A histidine sits partway along the last helix of the ribonuclease P protein component from the Patescibacteria group, among polar, charged and aliphatic neighbours. This protein was the target for a nanobody design. All structures were generated by a model, and every effect on binding was predicted from those interfaces rather than measured.

Target sequence: MIPKDKRLISKKDFSRVFSKGRIFHGRGLSAKICRNSLEFSRFGLVISTKVSKKAVLRNKARRRLRSIVGRLLPSIKGNQDVAILARKEVLDMTFEQIETSTIHLLEKVGLLKSGDQP

Starting nanobody: QVQLQESGGGLVQAGGSLRLSCAASGYDFGLLLMGWYRQAPGKEREFVAAIRVSGRTNYADSVKGRFTISRDNAKNTVYLQMNSLKPEDTAVYYCAARINPLRPETYWGQGTQVTVSS

The two are predicted to dock like this:
Amino acid sequence: MIPKDKRLISKKDFSRVFSKGRIFHGRGLSAKICRNSLEFSRFGLVISTKVSKKAVLRNKARRRLRSIVGRLLPSIKGNQDVAILARKEVLDMTFEQIETSTIHLLEKVGLLKSGDQP
Amino acid sequence: QVQLQESGGGLVQAGGSLRLSCAASGYDFGLLLMGWYRQAPGKEREFVAAIRVSGRTNYADSVKGRFTISRDNAKNTVYLQMNSLKPEDTAVYYCAARINPLRPETYWGQGTQVTVSS
């Protein structure tokens, strides 16, 4: 899970990310990213009714993304506010596919720490 | 499962150049962290170079400035351009791949011999 202090929560912070953030696209997911003044990065997960009108499906997708991002935190650089936006496609993806797409997206953004070796 | 096939090894004189190739299959190549390792007789396998999904690279200190890793996602292939070769570069070179930092399994090729003569 994502610790409370690493969650993007306030309306002001979301508004800043959506208005000033750069957008990056991946499979089933997009990210809007904007620099913050903190030592760490914060994450907001956006799963609107456009993804599904069924709250149980939206909550399942949110839980999967929260788990994936939470496990990735040790590998993530600081100083960024990130809104991850799910699209309807995410409901048809396996957990592994969502995990891989999340990692690819964060790599594209430049948020993953350098020095990673196979 | 990821399958890796190296090619391009051989015998070369000191100061010469050689280009290794590694074709990957069995997974979406655009999502793989790719790298090269080498193992000289009687020594442990050592890291040479890696290229991230984003295109970012990192190198072992012993090869910086002489070796260049690159990838061609359209051909599902990673390359290692080796310039200014030294006898100390003599080793079996292994292509390596990893899906993401949360799935630590490394996939290996069979290796290709590089021999640098004086």
């Amino acid at each position: 899970m994502i610790p409370k202090d690493k969650r993007l929560i306030s309306k002001k912070d979301f508004s800043r990310v959506f208005s000033k953030g750069r957008i990056f696209h991946g499979r089933g997911l997009s990210a809007k990213i904007c620099r913050n003044s903190l030592e760490f990065s914060r994450f907001g997960l956006v799963i609107s009714t456009k993804v599904s009108k069924k709250a149980v499906l939206r909550n399942k997708a949110r839980r999967r993304l929260r788990s994936i991002v939470g496990r990735l935190l040790p590998s993530i650089k600081g100083n960024q506010d990130v809104a991850i936006l799910a699209r309807k496609e995410v409901l048809d993806m396996t957990f592994e596919q969502i995990e891989t797409s999340t990692i690819h997206l964060l790599e594209k953004v430049g948020l993953l720490k350098s020095g990673d070796q196979p | 499962q990821v399958q890796l096939q190296e090619s391009g090894g051989g015998l070369v004189q000191a100061g010469g150049s050689l280009r290794l190739s590694c074709a990957a299959s069995g997974y979406d190549f655009g999502l793989l962290l790719m790298g090269w390792y080498r193992q000289a007789p009687g020594k442990e396998r050592e890291f040479v170079a890696a290229i991230r999904v984003s295109g970012r690279t990192n190198y072992a200190d012993s090869v910086k400035g002489r070796f260049t890793i690159s990838r061609d996602n359209a051909k599902n292939t990673v390359y290692l351009q080796m310039n200014s070769l030294k006898p100390e570069d003599t080793a079996v070179y292994y292509c390596a791949a990893r899906i993401n930092p949360l799935r630590p399994e490394t996939y290996w090729g069979q290796g290709t011999q590089v021999t640098v003569s004086s």

Numbering is sequential along each chain and follows no antibody scheme. Every substitution was made in the nanobody, and each step was compared with its parent, the best design up to then. The starting design could not be placed reliably on the target.

The first step combined Arg52→His in CDR2 with Ile99→Arg and Thr106→Met in CDR3, and performed about like the parent in silico. Neither design had a dependable pose, so no contacts could be compared. The set was dropped.

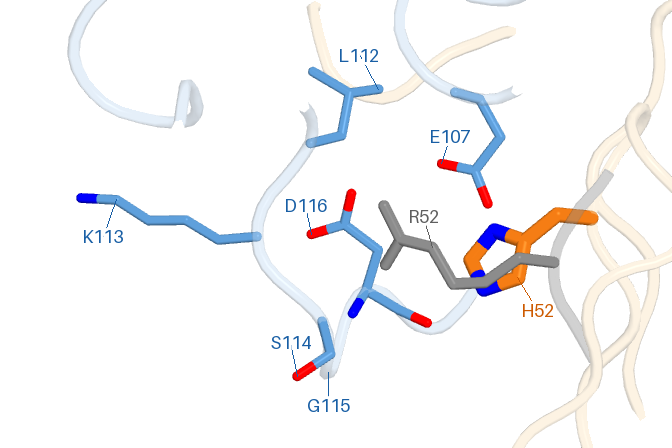
Arg52→His is shown with target Glu107 and Leu112 to Asp116, with the old side chain gray, the new one orange and target residues blue. The close-ups each come from a single predicted structure, whose polar contacts are dashed; the text follows the consensus of the predictions, so the two can differ.

Val53→Asn in CDR2 left predicted binding essentially unchanged. The new amide only grazed target Glu107, and valine stayed.

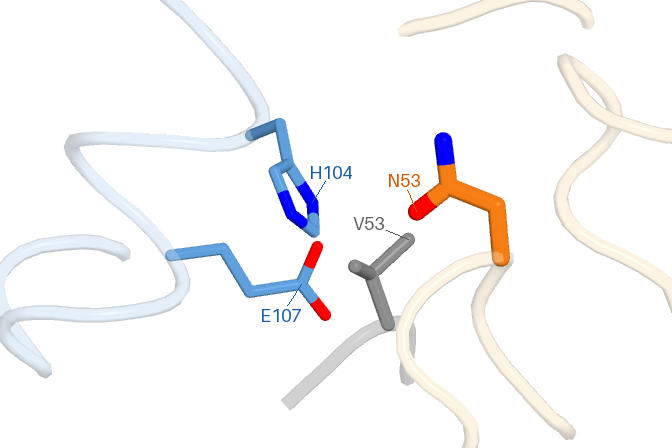
Val53→Asn is shown with target His104 and Glu107.

Asn58→Lys in CDR2, with Arg98→Lys and Thr106→Ser in CDR3, also tied with the parent in silico. The binding mode remained undefined, and none was kept.

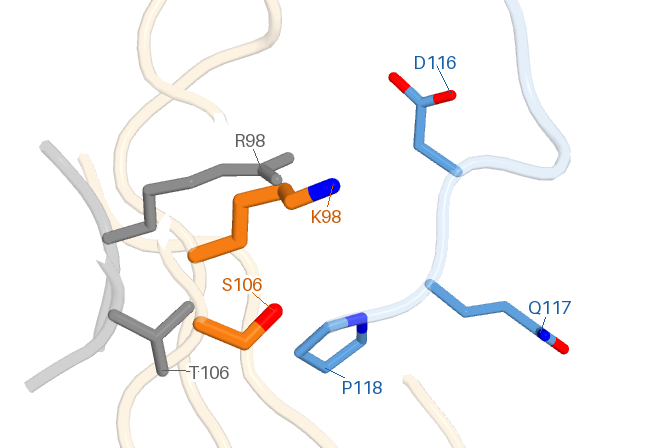
Arg98→Lys and Thr106→Ser are shown with target Asp116, Gln117 and Pro118.

Asn58→Pro made no real difference to predicted binding. The proline formed no lasting contact with the target, and the starting design remained the parent.

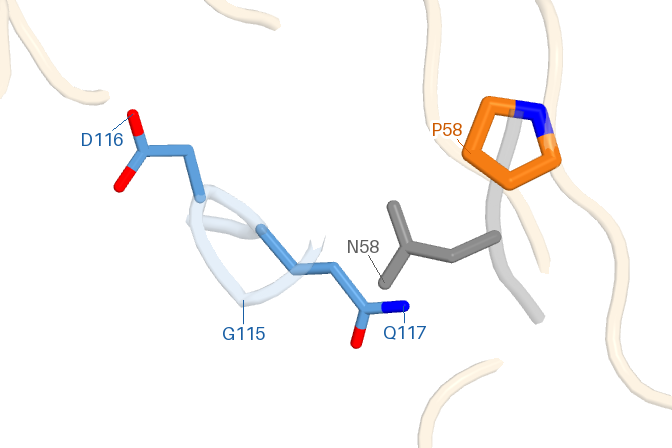
Asn58→Pro is shown with target Gly115, Asp116 and Gln117.

Gly30→Ser in CDR1, Ser54→Tyr in CDR2 and Arg98→Lys in CDR3 together far outperformed the parent in silico. A defined pose emerged. Ser30 hydrogen-bonded to target Arg27, which glycine has no side chain to do. Tyr54 lay against target Lys108, whose long aliphatic stem suits an aromatic ring, and Lys98 rested on target Pro118. The step could not apportion credit, although Lys98 had appeared earlier in other company without a gain. All three were carried forward.

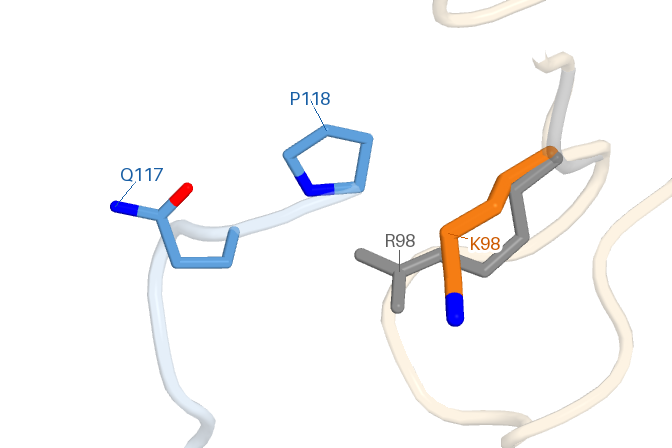
Arg98→Lys is shown with target Gln117 and Pro118, the old binder overlaid on the new pose.

Tyr54→Glu was predicted to bind far worse. The ring that had covered target Lys108 was gone, and the pose became uncertain. A glutamate might have paired with that lysine, but it offers little nonpolar surface and may have been repelled by target Glu107. Tyrosine stayed.

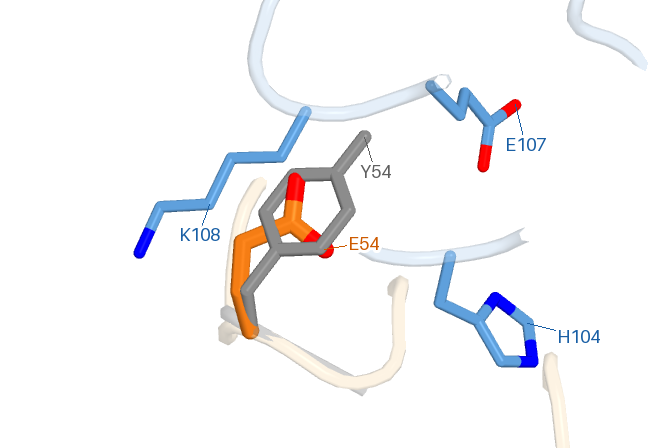
Tyr54→Glu is shown with target His104, Glu107 and Lys108, the variant overlaid on the earlier pose.

Tyr54→Phe underperformed in silico. The ring still reached target Lys108 and added target His104 and Glu107, but the nanobody shifted. Nonpolar contacts appeared elsewhere, including nanobody Pro101 with target Leu72. Meanwhile, CDR1 lost the links from Asp28 and Ser30 to target Arg27, and from Asp28 to target Gln97. The added packing apparently did not make up for them, though the contacts did not explain why removing a hydroxyl moved the pose. The substitution was dropped.

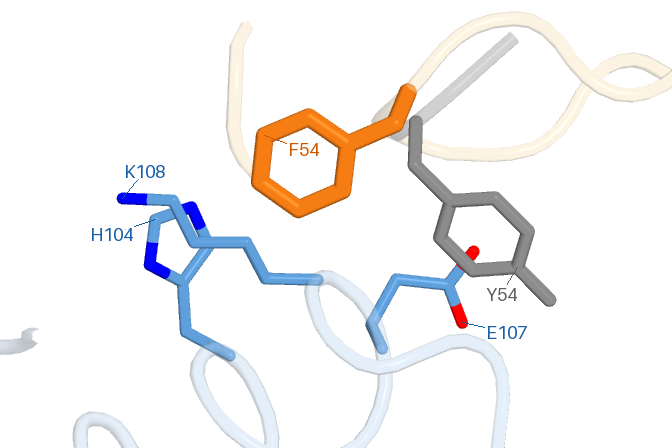
Tyr54→Phe is shown with target His104, Glu107 and Lys108, the old binder overlaid on the new pose.

Leu33→Ile in CDR1 was predicted to bind better. Leucine had touched target Pro118 at the chain's end, whereas isoleucine sat against target His104 on the helix. Nanobody Tyr27 also gained a hydrogen bond to target Glu96. Branching nearer the backbone may have seated CDR1 more snugly along the helix. This design became the parent.

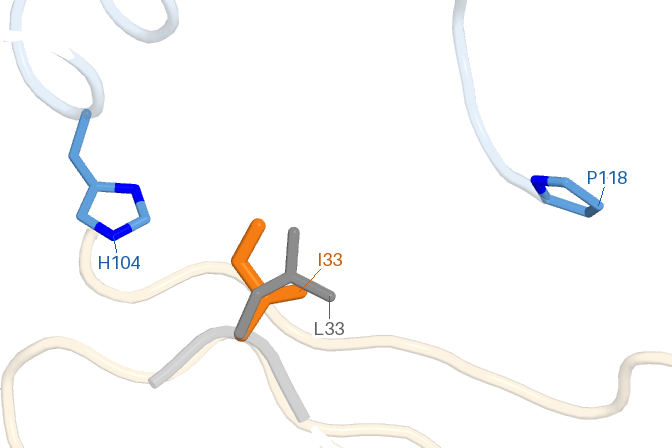
Leu33→Ile is shown with target His104 and Pro118.

With Ser30→Thr, predicted binding was far worse. Serine had hydrogen-bonded to target Arg27, and the variant had no reliable pose. Threonine keeps the hydroxyl, so its extra methyl may have crowded the site or altered the loop. Serine was retained.

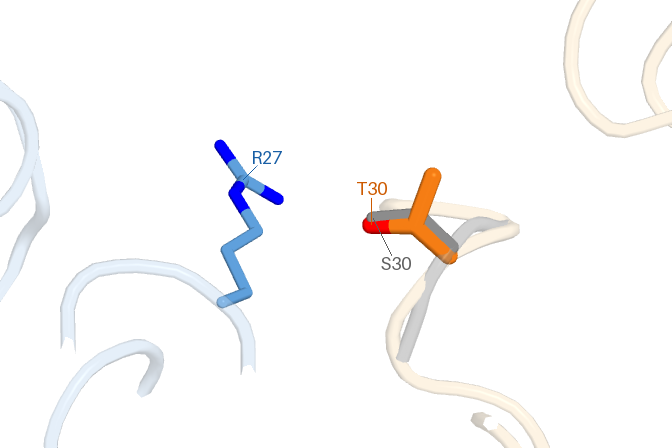
Ser30→Thr is shown with target Arg27, the variant overlaid on the earlier pose.

Ile33→Leu and Tyr54→Asn, combined with Arg103→Ser in CDR3, underperformed by a wide margin in silico. The pose moved, and Leu33 traded target His104 for the target's tail. The parent's Tyr54 had lain against target Lys108 and hydrogen-bonded to target Glu107, but Asn54 merely brushed target Gly110. Arg103 had only skimmed target Glu96, and serine found no steady partner. Despite some new packing, nanobody Tyr27 lost its hydrogen bonds to target Glu96 and Thr100, and Asp28 its salt bridge to target Arg27. No single substitution could be blamed, and all were dropped.

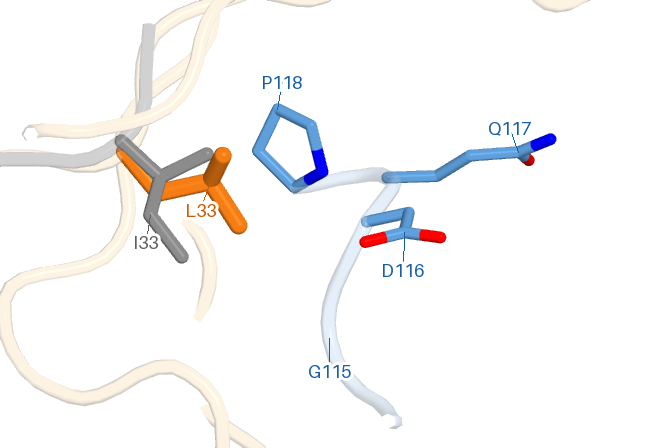
Ile33→Leu is shown with target Gly115 to Pro118, the old binder overlaid on the new pose.

Tyr27→Phe in CDR1 was predicted to bind worse. The ring stayed against target Glu96, but the hydrogen bonds to that residue and to target Thr100 disappeared. This pointed to the hydroxyl as useful on this polar stretch of helix, and tyrosine stayed.

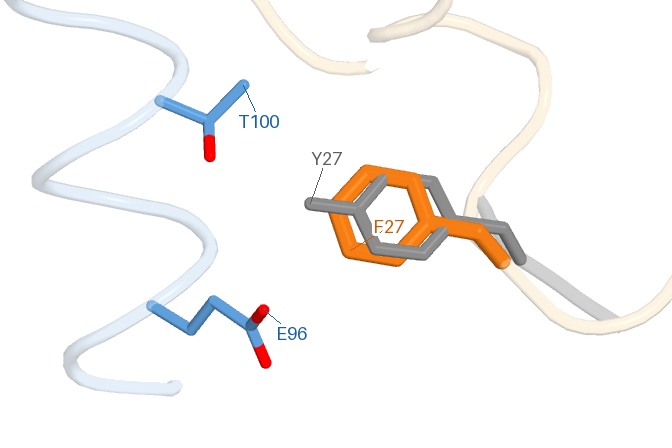
Tyr27→Phe is shown with target Glu96 and Thr100.

Lys98→Trp in CDR3 outperformed the parent in silico. By this stage the lysine had no persistent target contact, whereas the broad indole lay against target Gln117 and Pro118. CDR2 gained contacts too: Arg52 and Asn58 hydrogen-bonded to the backbone of target Pro118, and Arg56 formed a salt bridge with target Glu107. Aromatic rings pair well with proline, and this one probably held the tail within reach of CDR2. Trp98 was carried forward.

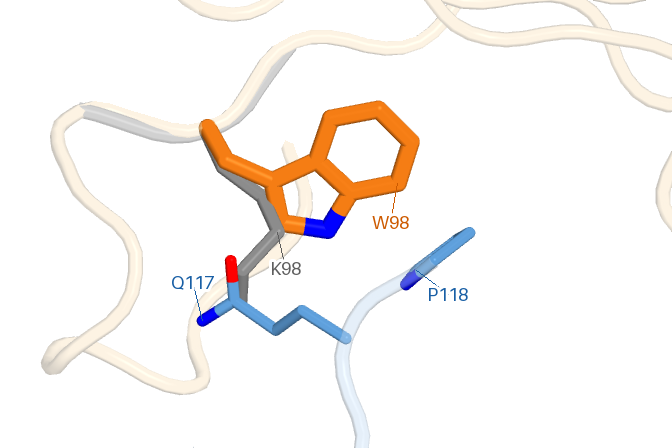
Lys98→Trp is shown with target Gln117 and Pro118.

Tyr27→Gln, together with Leu102→Asn and Pro104→Leu in CDR3, was predicted to bind far worse, and the pose could no longer be trusted. In the parent, Tyr27 had bonded to target Glu96 and Thr100, while Leu102 nestled among target Ser75, Ile103 and Leu112, a largely nonpolar patch ill suited to an amide. Pro104 had hardly reached target Gln117 but may have shaped the loop. Any of these changes could have contributed, and none was kept.

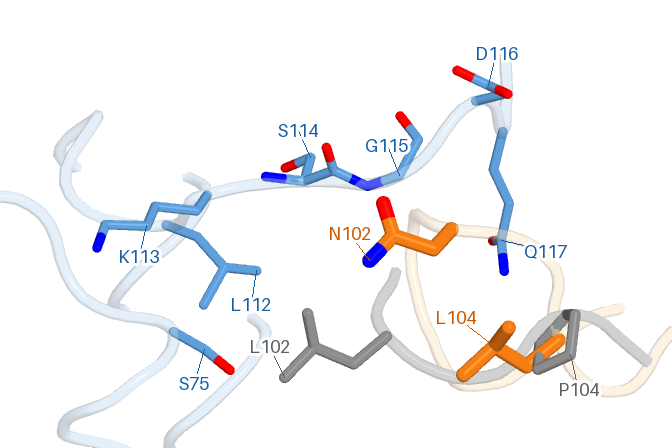
Leu102→Asn and Pro104→Leu are shown with target Ser75 and Leu112 to Gln117, the variant overlaid on the earlier pose.

Tyr27→Phe, now in the Trp98 parent, again underperformed in silico. The same hydrogen bonds to target Glu96 and Thr100 were lost, and a new contact between nanobody Ala50 and target Pro118 evidently did not compensate. Tyrosine remained.

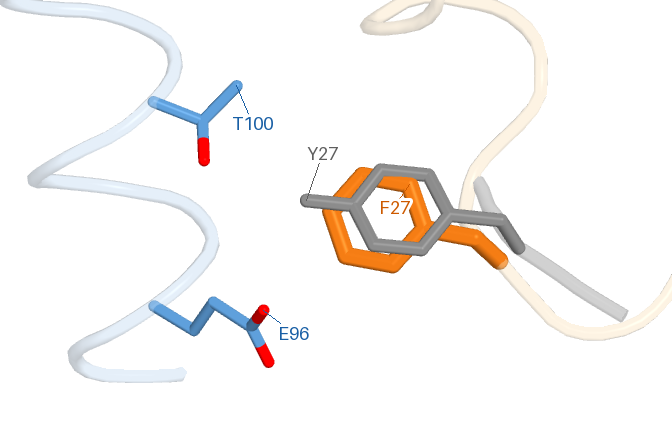
Tyr27→Phe is shown with target Glu96 and Thr100.

For Trp98→Thr, the prediction was worse binding. Threonine kept no hold on target Gln117 or Pro118, probably being too short. The hydrogen bonds from nanobody Asn58 and the Arg103 backbone to that tail also vanished, consistent with the indole having positioned it. Tryptophan stayed.

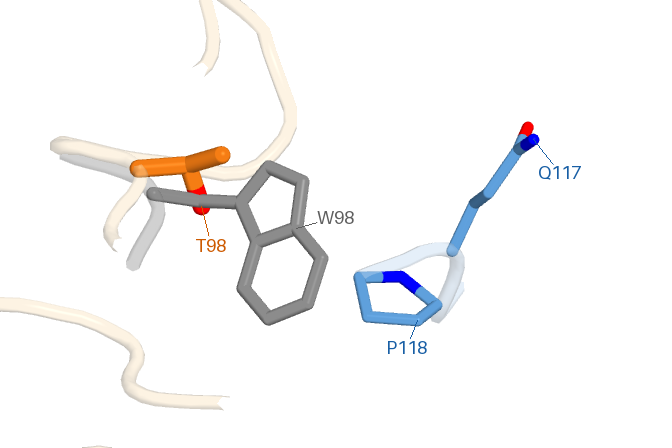
Trp98→Thr is shown with target Gln117 and Pro118.

Tyr27→Gly, Arg52→Leu and Arg103→Lys together greatly underperformed in silico, leaving no credible pose. Glycine removed both ring and hydroxyl from position 27. Leucine could reproduce neither Arg52's salt bridge to target Glu107 nor its hydrogen bond to target Pro118. Arg103 had bonded to target Gln117 through its backbone, which lysine could in principle also do. The effects were not separated, and the set was dropped.

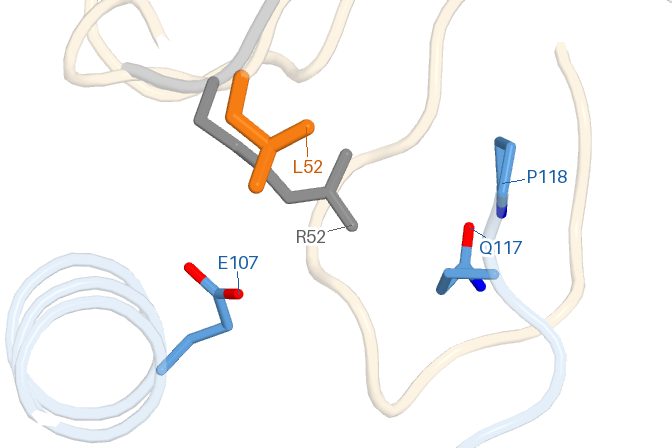
Arg52→Leu is shown with target Glu107, Gln117 and Pro118.

Tyr54→Val was predicted to bind far worse and left the pose unresolved. A short, nonpolar valine could not hydrogen-bond to target Glu107 and probably could not cover target Lys108. Tyrosine was retained.

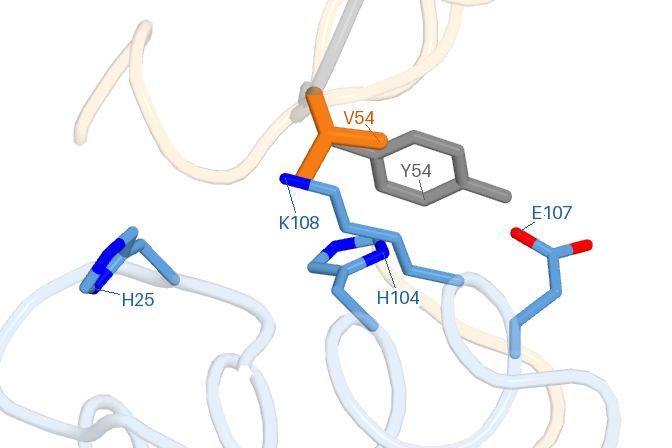
Tyr54→Val is shown with target His104, Glu107 and Lys108, the variant overlaid on the earlier pose.

The best design overall carried Gly30→Ser, Leu33→Ile, Ser54→Tyr and Arg98→Trp. It was predicted to bind far better than the start, with a confidently modelled interface.

Final nanobody: QVQLQESGGGLVQAGGSLRLSCAASGYDFSLLIMGWYRQAPGKEREFVAAIRVYGRTNYADSVKGRFTISRDNAKNTVYLQMNSLKPEDTAVYYCAAWINPLRPETYWGQGTQVTVSS

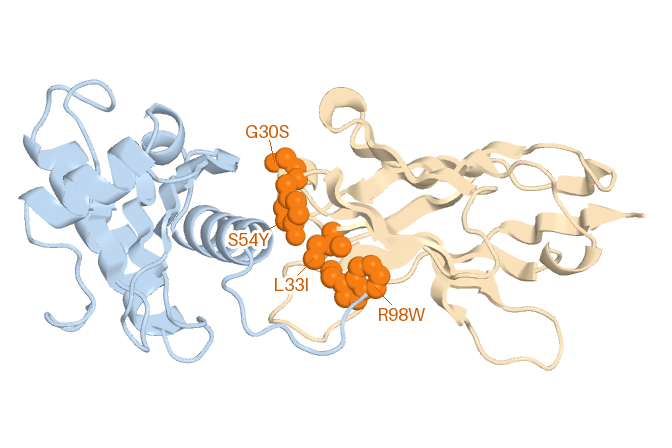
The final complex is shown with the target pale blue, the binder pale orange and the side chains that differ from the start as orange spheres.

The predictions favored a binder that followed the target's last helix and also held its tail. At one end, CDR1 supplied polar partners: Tyr27 with its hydroxyl for target Glu96 and Thr100, and acidic Asp28 and small Ser30 for target Arg27. Target His104 was surrounded by aliphatic Ile33 and Val53, with backbone hydrogen bonds from Leu31 and Ile99. Further along, Tyr54 spanned target Glu107 and Lys108, while Arg52 and Arg56 matched the glutamate's charge. The target's tail favored a large aromatic at position 98, with framework Phe47 also touching target Pro118. Nonpolar Pro101 and Leu102 covered target Ile103 and Leu112, although these positions, like the arginines, were never tested singly.

The predictions disfavored removing the hydroxyl from either Tyr27 or Tyr54, placing an acidic or small side chain at 54, branching at 30, and shrinking Trp98. Extra nonpolar contact was a poor trade when it came at the cost of CDR1's polar links.